Engineer: The target is an ArsR family transcriptional regulator from Alphaproteobacteria, or possibly one domain of it: MTEGFRDFTAESRRVFILRLLVEDGGSLNESVIFRGSEHGFSKRTTRDEIRADLDLLRERGCVTEEWFKGKLRVVSITDRGTDAAQGKIFVAGVEQSRWEDR

The starting design is an 86-residue minibinder: ELESLFKRDFKILFGKGNDPLYDKFERIFSKELDEAGLKDPEDKYIFRNLAADKFQDLLDEDEIDEETFEKALKKVGKDTIKEVRE

A model of the two together, with the target as the first chain:
């Protein structure tokens, strides 16, 4: 029943995350991604939403992750993720749109 | 390298041009790290990010005013040392 449901807000948030990574050196820890999304996407953004987004982006090949001492997830964008951030490719669960500021 | 990485992270967390707040973070957090004996660069980086994140939560809840900023940073620092040691 819910397999065909799309959450357009979440898809927009995910492309925002990829763009944040591109703009800020390609690697950010999870807390920074959360706060960057809260400031730049929506004040209502939650940590659980960001965790689910990062899991989805990893599953889709858009990011990789490393855990520092099991306490801090550091997320790095891939070439596929960069292409998705720029709207060059379609990735399921990620909004495809032209990046106007780039 | 990890120290300059936190400075970049701080600007995302609290905005560019917030040097006075960054200076308070560094002064108080460096003291907490020294007192705890945490010397490993990764532990320091983890500490700074977790502590800054906690402090941001307090700001979002309007639980900090200007008179209590340094007390809040000290408390967050001590709480975060416990978390890093877990």

Where do they meet?

Analyst: The binder's first helix lies against target Asp24, Ser27 and Val32. Its third helix runs from target Phe68, Lys69 and Leu72 past Asn29 to Arg35 and Arg47. Every structure and binding outcome here is computed; none is measured. Each trial alters the baseline, the best design so far.

Engineer: Binder Asp40, in a loop, forms a salt bridge with target Lys69. Does Asp40Ser weaken the predicted interaction?

Analyst: Yes, it does. Serine finds no steady partner, and binder Asp43 also loses its packing against Lys69. A short, neutral side chain probably cannot replace the charge pair in this design.

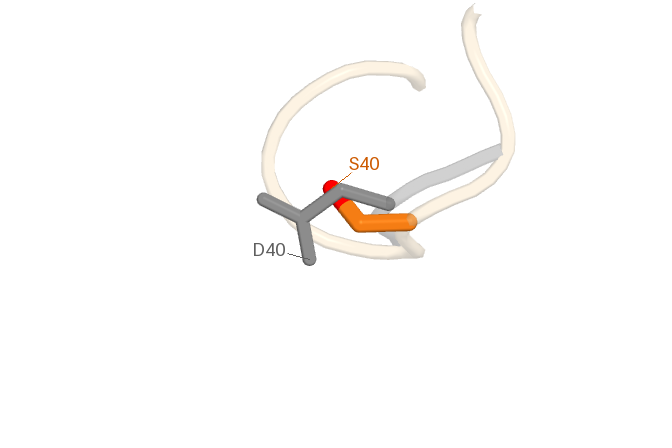
Asp40Ser, with the old binder laid onto the new pose: old side chains are gray, new ones orange and target residues blue, though none is near enough to draw here. Dashes in these pictures mark polar contacts in a single prediction; the discussion ignores those that don't recur across predictions.

Engineer: In the third helix, Asp53 pairs with target Arg35 and Arg47, and Gln56 leans on Arg35. In the fourth, Val84 grazes target Lys71. Is Asp53Tyr + Gln56Tyr + Val84Glu predicted to bind better than the baseline?

Analyst: No, far worse. The binder cannot be placed reliably. Removing the acid between two arginines is a plausible cause, but the changes come together.

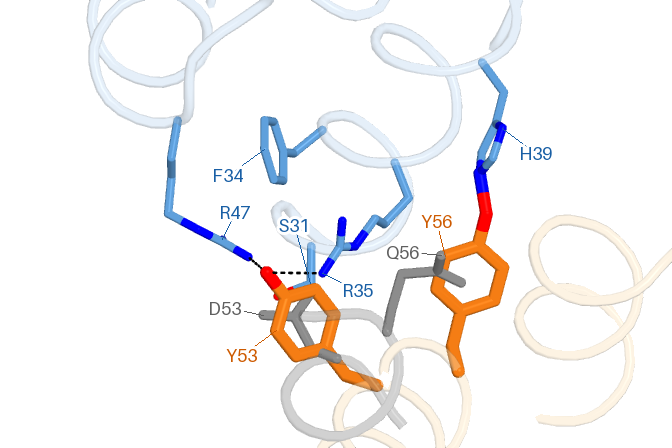
Asp53Tyr and Gln56Tyr, with target Ser31, Arg35 and Arg47.

Engineer: Third-helix Glu42 only brushes target Lys69, as Val84 does Lys71. Say we engineer Glu42Tyr + Val84Gln. Gain, loss or no real change?

Analyst: A large predicted loss. The pose becomes uncertain, which such light contacts do not explain.

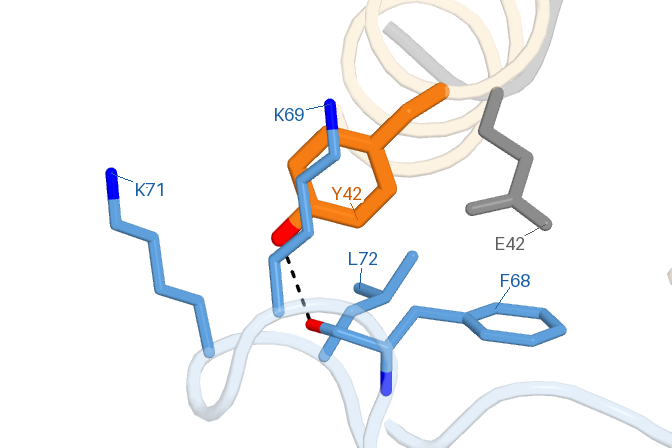
Glu42Tyr, with target Phe68, Lys69, Lys71 and Leu72.

Engineer: Asp57, in the third helix, forms salt bridges with target Arg35 and Arg47. Is Asp57Glu neutral for binding?

Analyst: No, it is predicted to be beneficial, and joins the baseline. Glutamate keeps only the Arg47 bridge, while binder Asp53 gains a hydrogen bond to target Ser31. The longer side chain may let the helix settle better while retaining its charge.

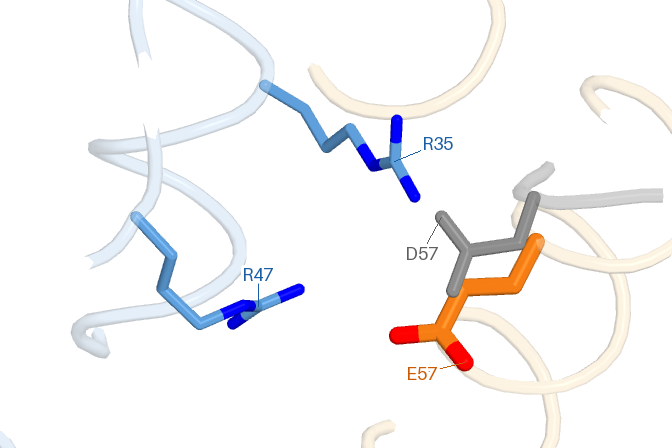
Asp57Glu, with target Arg35 and Arg47.

Engineer: First-helix Arg8 hydrogen-bonds to the backbone of target Asp24 and Ser27. In the third helix, Ile46 touches target Phe68, Lys69 and Leu72, and Asp60 pairs with Arg35 near the like-charged Glu38. Summarise the consequence of Arg8Phe + Ile46Trp + Asp60Trp.

Analyst: Reduced predicted binding. The pose shifts: Phe8 rests on target Asp24 and Gly25 without the hydrogen bonds, Trp46 meets Glu66, Phe68 and Val74, and Trp60 hardly reaches Arg35. The added bulk apparently fails to repay the lost polar contacts.

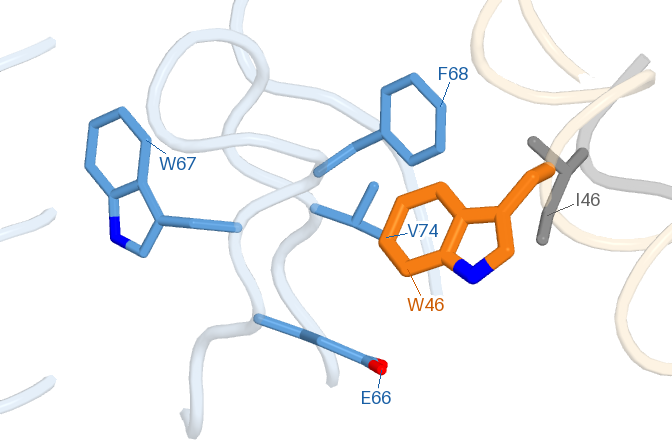
Ile46Trp, with target Glu66, Trp67, Phe68 and Val74, the old binder laid onto the new pose.

Engineer: First-helix Asp9 sits against target Val32. Third-helix Asn49 hydrogen-bonds to target Asn29 and touches Leu72. Does Asp9Phe + Asn49Ser weaken the interaction?

Analyst: Yes, greatly, in the prediction. Phe9 lies against target Val32 and Arg35, and Ser49 keeps the Asn29 bond. However, binder Arg8 loses its bond to the Ser27 backbone and Ile12 leaves Asp24 and Val32, suggesting a poorly seated first helix.

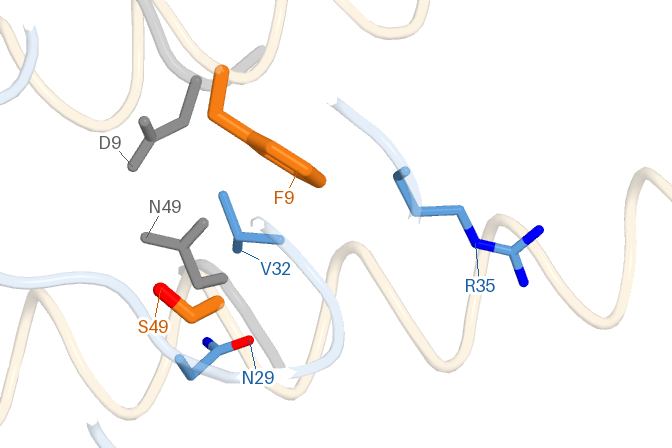
Asp9Phe and Asn49Ser, with target Asn29, Val32 and Arg35, the old binder laid onto the new pose.

Engineer: One turn from Asp9 and its Val32 contact, Ile12 touches target Asp24, Leu28 and Val32. Is Asp9Phe + Ile12Val a better binder than the baseline?

Analyst: Yes, it is predicted to be, and both changes are kept. Phe9 now nestles against target Ser27, Leu28, Asn29 and Val74, while Val12 retains isoleucine's partners. The smaller valine may give the ring room to reach this partly hydrophobic patch, though neither change is tested alone.

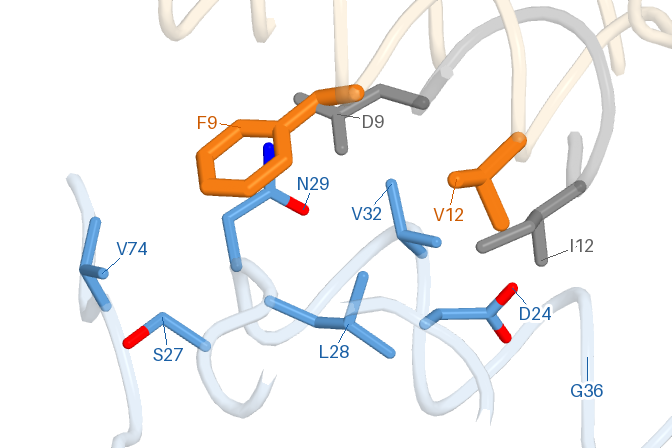
Asp9Phe and Ile12Val, with target Asp24, Ser27, Leu28, Asn29, Val32 and Val74.

Engineer: With Phe9 in that patch and Glu42 now against target Phe68, say we engineer Phe9Tyr + Glu42Phe. Gain, loss or no real change?

Analyst: A heavy predicted loss, with no dependable binding geometry. The hydroxyl might not fit the patch, or a ring might not suit position 42, where tyrosine also appeared in a losing pair.

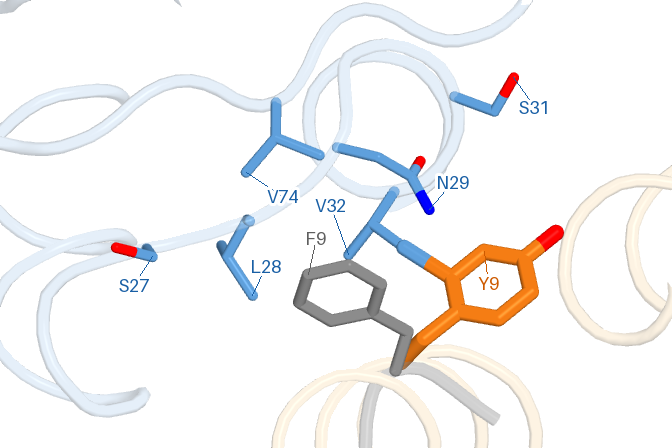
Phe9Tyr, with target Ser27, Leu28, Asn29, Val32 and Val74.

Engineer: Phe9 still occupies that patch, and Asp60 sits near target Glu38. Is Phe9Met + Asp60Glu neutral?

Analyst: No, it is modelled as strongly detrimental, and the placement is unreliable. Flexible methionine may fill the patch less well than a ring, or the longer acid may worsen the repulsion from Glu38.

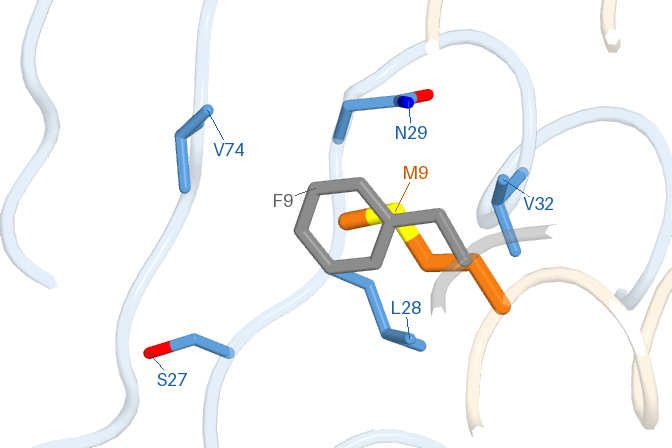
Phe9Met, with target Ser27, Leu28, Asn29, Val32 and Val74.

Engineer: Binder Asn49 still bonds to target Asn29 and touches Leu72. Summarise the consequence of Asn49Phe.

Analyst: Greatly reduced predicted binding. The ring touches both residues but cannot make the hydrogen bond. Binder Phe9 moves off target Ser27, Leu28 and Asn29 toward Ser31 and Val32, so bulk at 49 probably crowds it out.

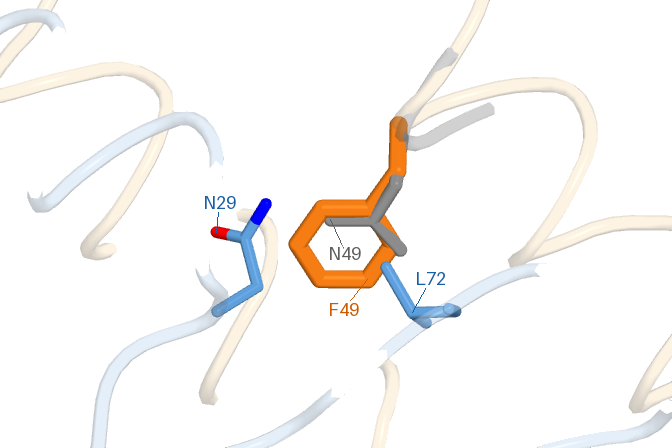
Asn49Phe, with target Asn29 and Leu72.

Engineer: Binder Glu42 rests on target Phe68. Does Glu42Asp weaken the interaction?

Analyst: Yes, the prediction is far weaker. Asp42 still touches Phe68, while binder Phe9 trades target Val74 for Val32. Aspartate offers less nonpolar surface and favors helices less, but the contacts hardly explain so large a drop.

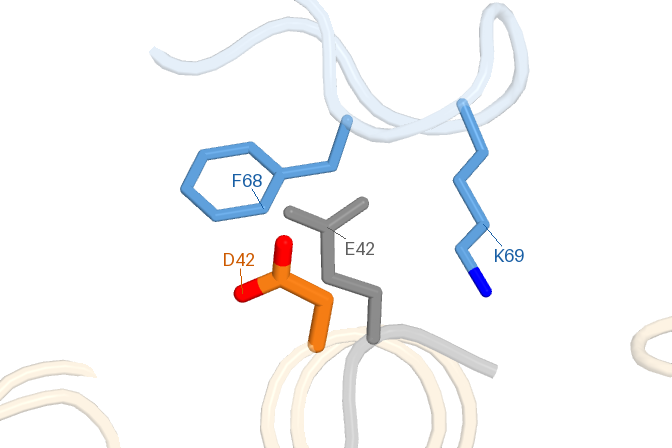
Glu42Asp, with target Phe68 and Lys69.

Engineer: Binder Gln56 lies against target Arg35. Does Gln56Tyr bind better than the baseline?

Analyst: Yes, by the prediction, so it carries forward. Tyrosine keeps that contact, and an aromatic face plausibly suits arginine's flat, charged end. Binder Leu13 regains target Val32, Tyr45 reaches Val74, and Asp60 no longer sits close to Glu38. The earlier losing triple containing Gln56Tyr may therefore reflect its other changes, although its baseline differed.

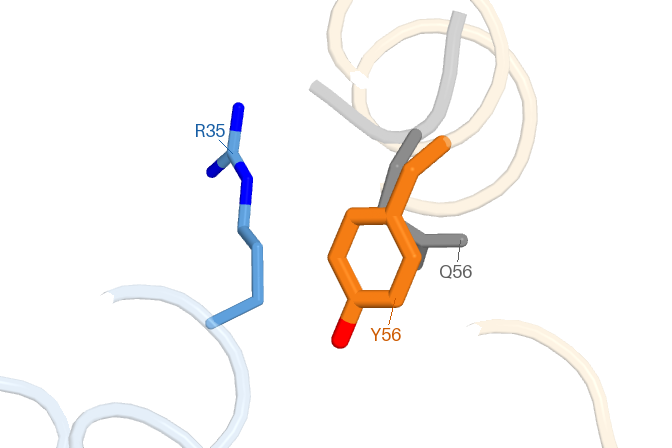
Gln56Tyr, with target Arg35.

Engineer: Asn18, in a binder loop, has no steady target contact. Ile46 touches target Phe68, Lys69 and Lys71, and nearby Leu50 skims Lys71. Say we engineer Asn18Glu + Ile46Val + Leu50Phe. Gain, loss or no real change?

Analyst: A large computed loss. Glu18 stays unengaged, Val46 meets target Phe68, Lys69 and Leu72, and Phe50 presses against Lys71 and Leu72. Binder Arg8, Phe9 and Val12 each lose contacts. The new ring might lever the first helix out of place, but it is not isolated.

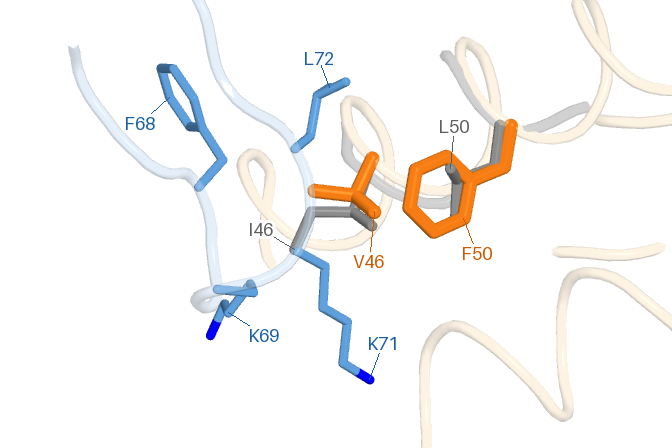
Ile46Val and Leu50Phe, with target Phe68, Lys69, Lys71 and Leu72.

Engineer: Binder Phe25, in the second helix, has no lasting contact with the target. Is Phe25Val neutral?

Analyst: No, it is predicted to be highly detrimental, leaving the pose in doubt. Interface contacts cannot explain that; the ring may support the binder's own fold.

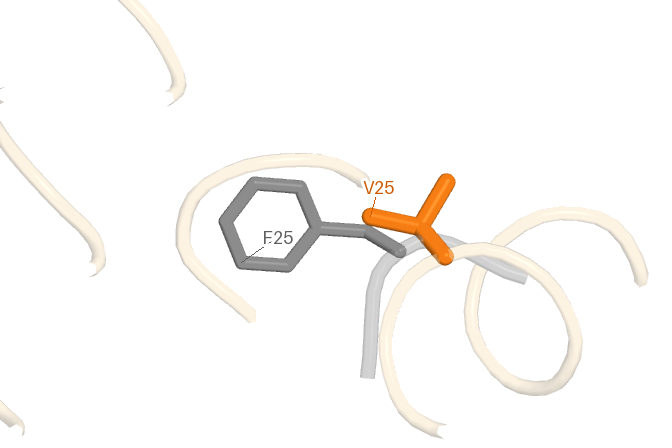
Phe25Val, laid onto the earlier design's pose, with no target residue near enough to draw.

Engineer: First-helix Leu13 touches target Val32 and Arg35. Asp53 touches target Ser31 and pairs with Arg35 and Arg47. Summarise the consequence of Leu13Phe + Asp53Asn.

Analyst: Sharply reduced predicted binding. Phe13 keeps only Val32, and Asn53 merely brushes Asn29, Ser31 and Leu72. Losing the charge and both its salt bridges is the likeliest reason, though Phe13 may contribute.

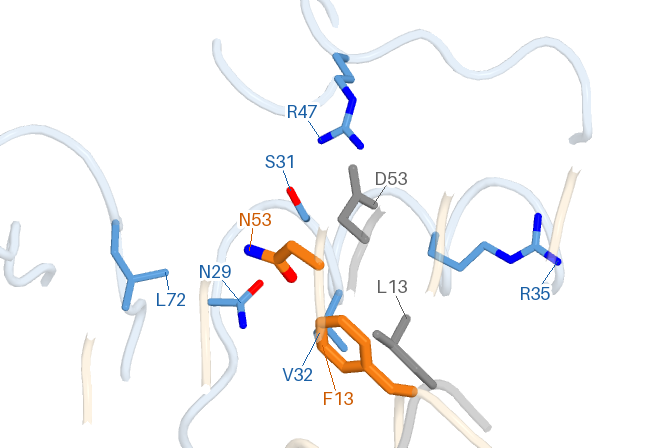
Leu13Phe and Asp53Asn, with target Ser31, Val32, Arg35 and Arg47.

Engineer: Asn49 retains its bond to target Asn29 and its Leu72 contact. Does Asn49Ser alone weaken the interaction?

Analyst: No, the predicted interaction is essentially unaffected, and the baseline keeps asparagine. Serine touches Leu72 but drops the hydrogen bond, while binder Asp53 gains a backbone hydrogen bond with Arg35. Given the phenylalanine result, modest size seems to matter more here than bonding to Asn29.

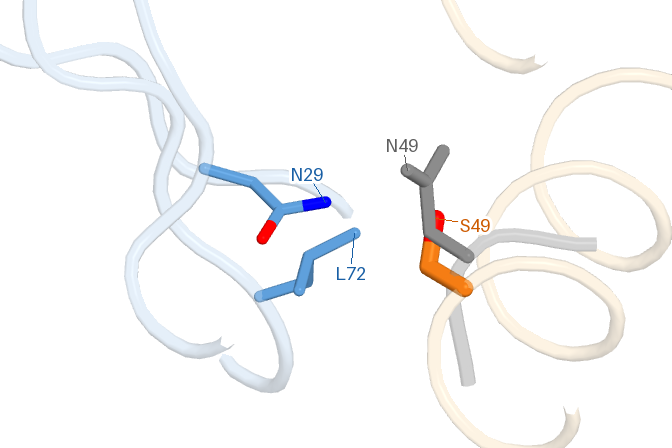
Asn49Ser, with target Asn29 and Leu72.

Engineer: In the third helix, Glu42 touches target Phe68 and Lys69, Tyr45 touches Phe68, Leu72 and Val74, and Ile46 touches Phe68, Lys69 and Lys71. Is Glu42Ile + Tyr45Phe + Ile46Val a better binder?

Analyst: Yes, it is predicted to be, and all three enter the baseline. Each keeps its partners, and Val46 adds Leu72. A less polar face probably suits these largely hydrophobic strands, though no single change can take the credit. Binder Asp40 loses its Lys69 salt bridge, so that pair seems dispensable here.

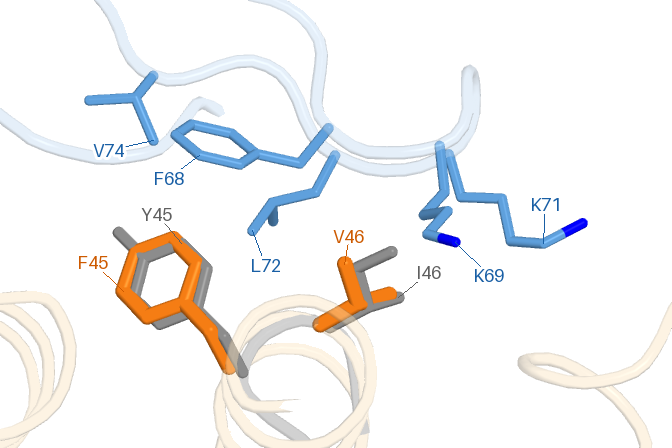
Tyr45Phe and Ile46Val, with target Phe68, Lys69, Lys71, Leu72 and Val74.

Engineer: Binder Arg8 bonds to the backbone of target Asp24 and Ser27 and to Ser27's side chain, and lies against Gly25. Say we engineer Arg8Leu. Gain, loss or no real change?

Analyst: A large predicted loss. Leucine only touches Asp24, and the return of the Asp40 bridge to Lys69 does not compensate. This stretch of target probably needs a long hydrogen-bond donor, which fits the earlier loss involving Phe8.

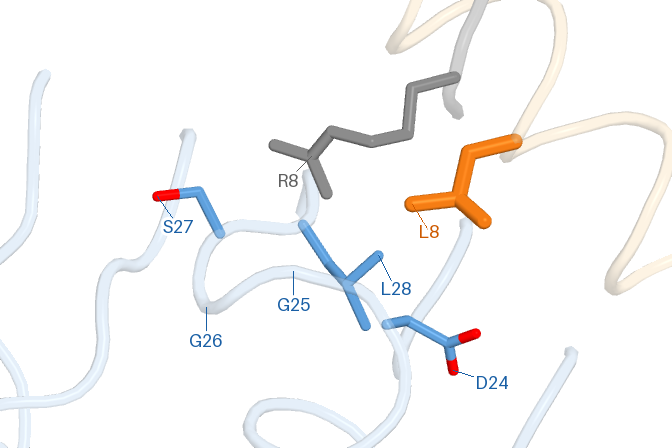
Arg8Leu, with target Asp24, Gly25, Gly26, Ser27 and Leu28.

Engineer: Third-helix Asp43 pairs with target Lys69, Phe45 covers Phe68, Leu72 and Val74, and the binder's terminal Glu86 grazes Lys71. Is Asp43Glu + Phe45Met + Glu86Asp neutral?

Analyst: No, it is computed to be severely detrimental, with no trustworthy pose. Losing the ring over that hydrophobic surface is one possible cause, but the altered acids cannot be excluded.

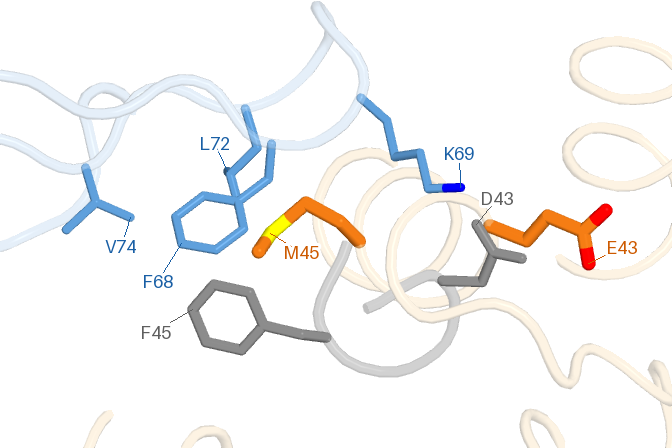
Asp43Glu and Phe45Met, laid onto the earlier design's pose, with target Phe68, Lys69, Leu72 and Val74.

Engineer: Which design comes out best overall?

Analyst: The one carrying Asp9Phe + Ile12Val + Glu42Ile + Tyr45Phe + Ile46Val + Gln56Tyr + Asp57Glu. It is predicted to bind far better than the start, with a confidently modelled interface: ELESLFKRFFKVLFGKGNDPLYDKFERIFSKELDEAGLKDPIDKFVFRNLAADKFYELLDEDEIDEETFEKALKKVGKDTIKEVRE

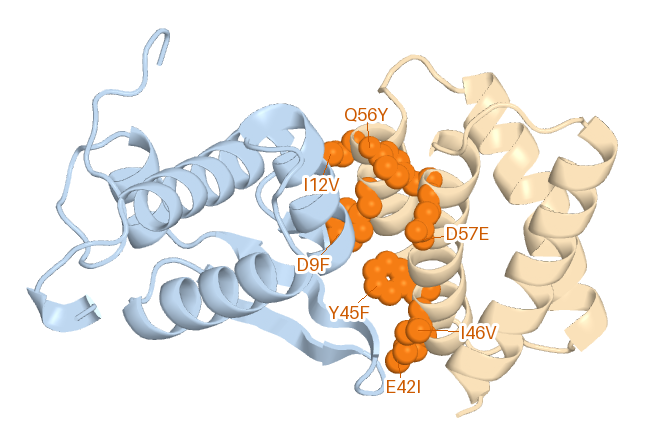
The final complex, with the target pale blue, the binder pale orange and the side chains that differ from the start as orange spheres.

Engineer: What does this target want from a binder?

Analyst: On the binder's first helix, the predictions favor Arg8 donating hydrogen bonds to target Asp24 and Ser27, and Phe9 against Leu28 and Val74, accompanied by compact Val12 and by Leu13 over Val32.

On the third helix, they favor nonpolar Ile42, Phe45 and Val46 across the strands bearing target Phe68 and Leu72, with Asp43 beside Lys69. Position 49 suits a small polar residue. The target's Arg35 and Arg47 call for an acid at 53, and Arg35 for tyrosine at 56. Glutamate is favored at 57, although it is not among the final model's firm contacts.

The predictions disfavor leucine at 8, aspartate at 42, bulk at 49 and shrinking Phe25, even though that residue has no steady target contact. On the weaker evidence of combined changes, they also disfavor replacing Phe9, removing the charge at 53 and adding large rings at 42, 46 or 50.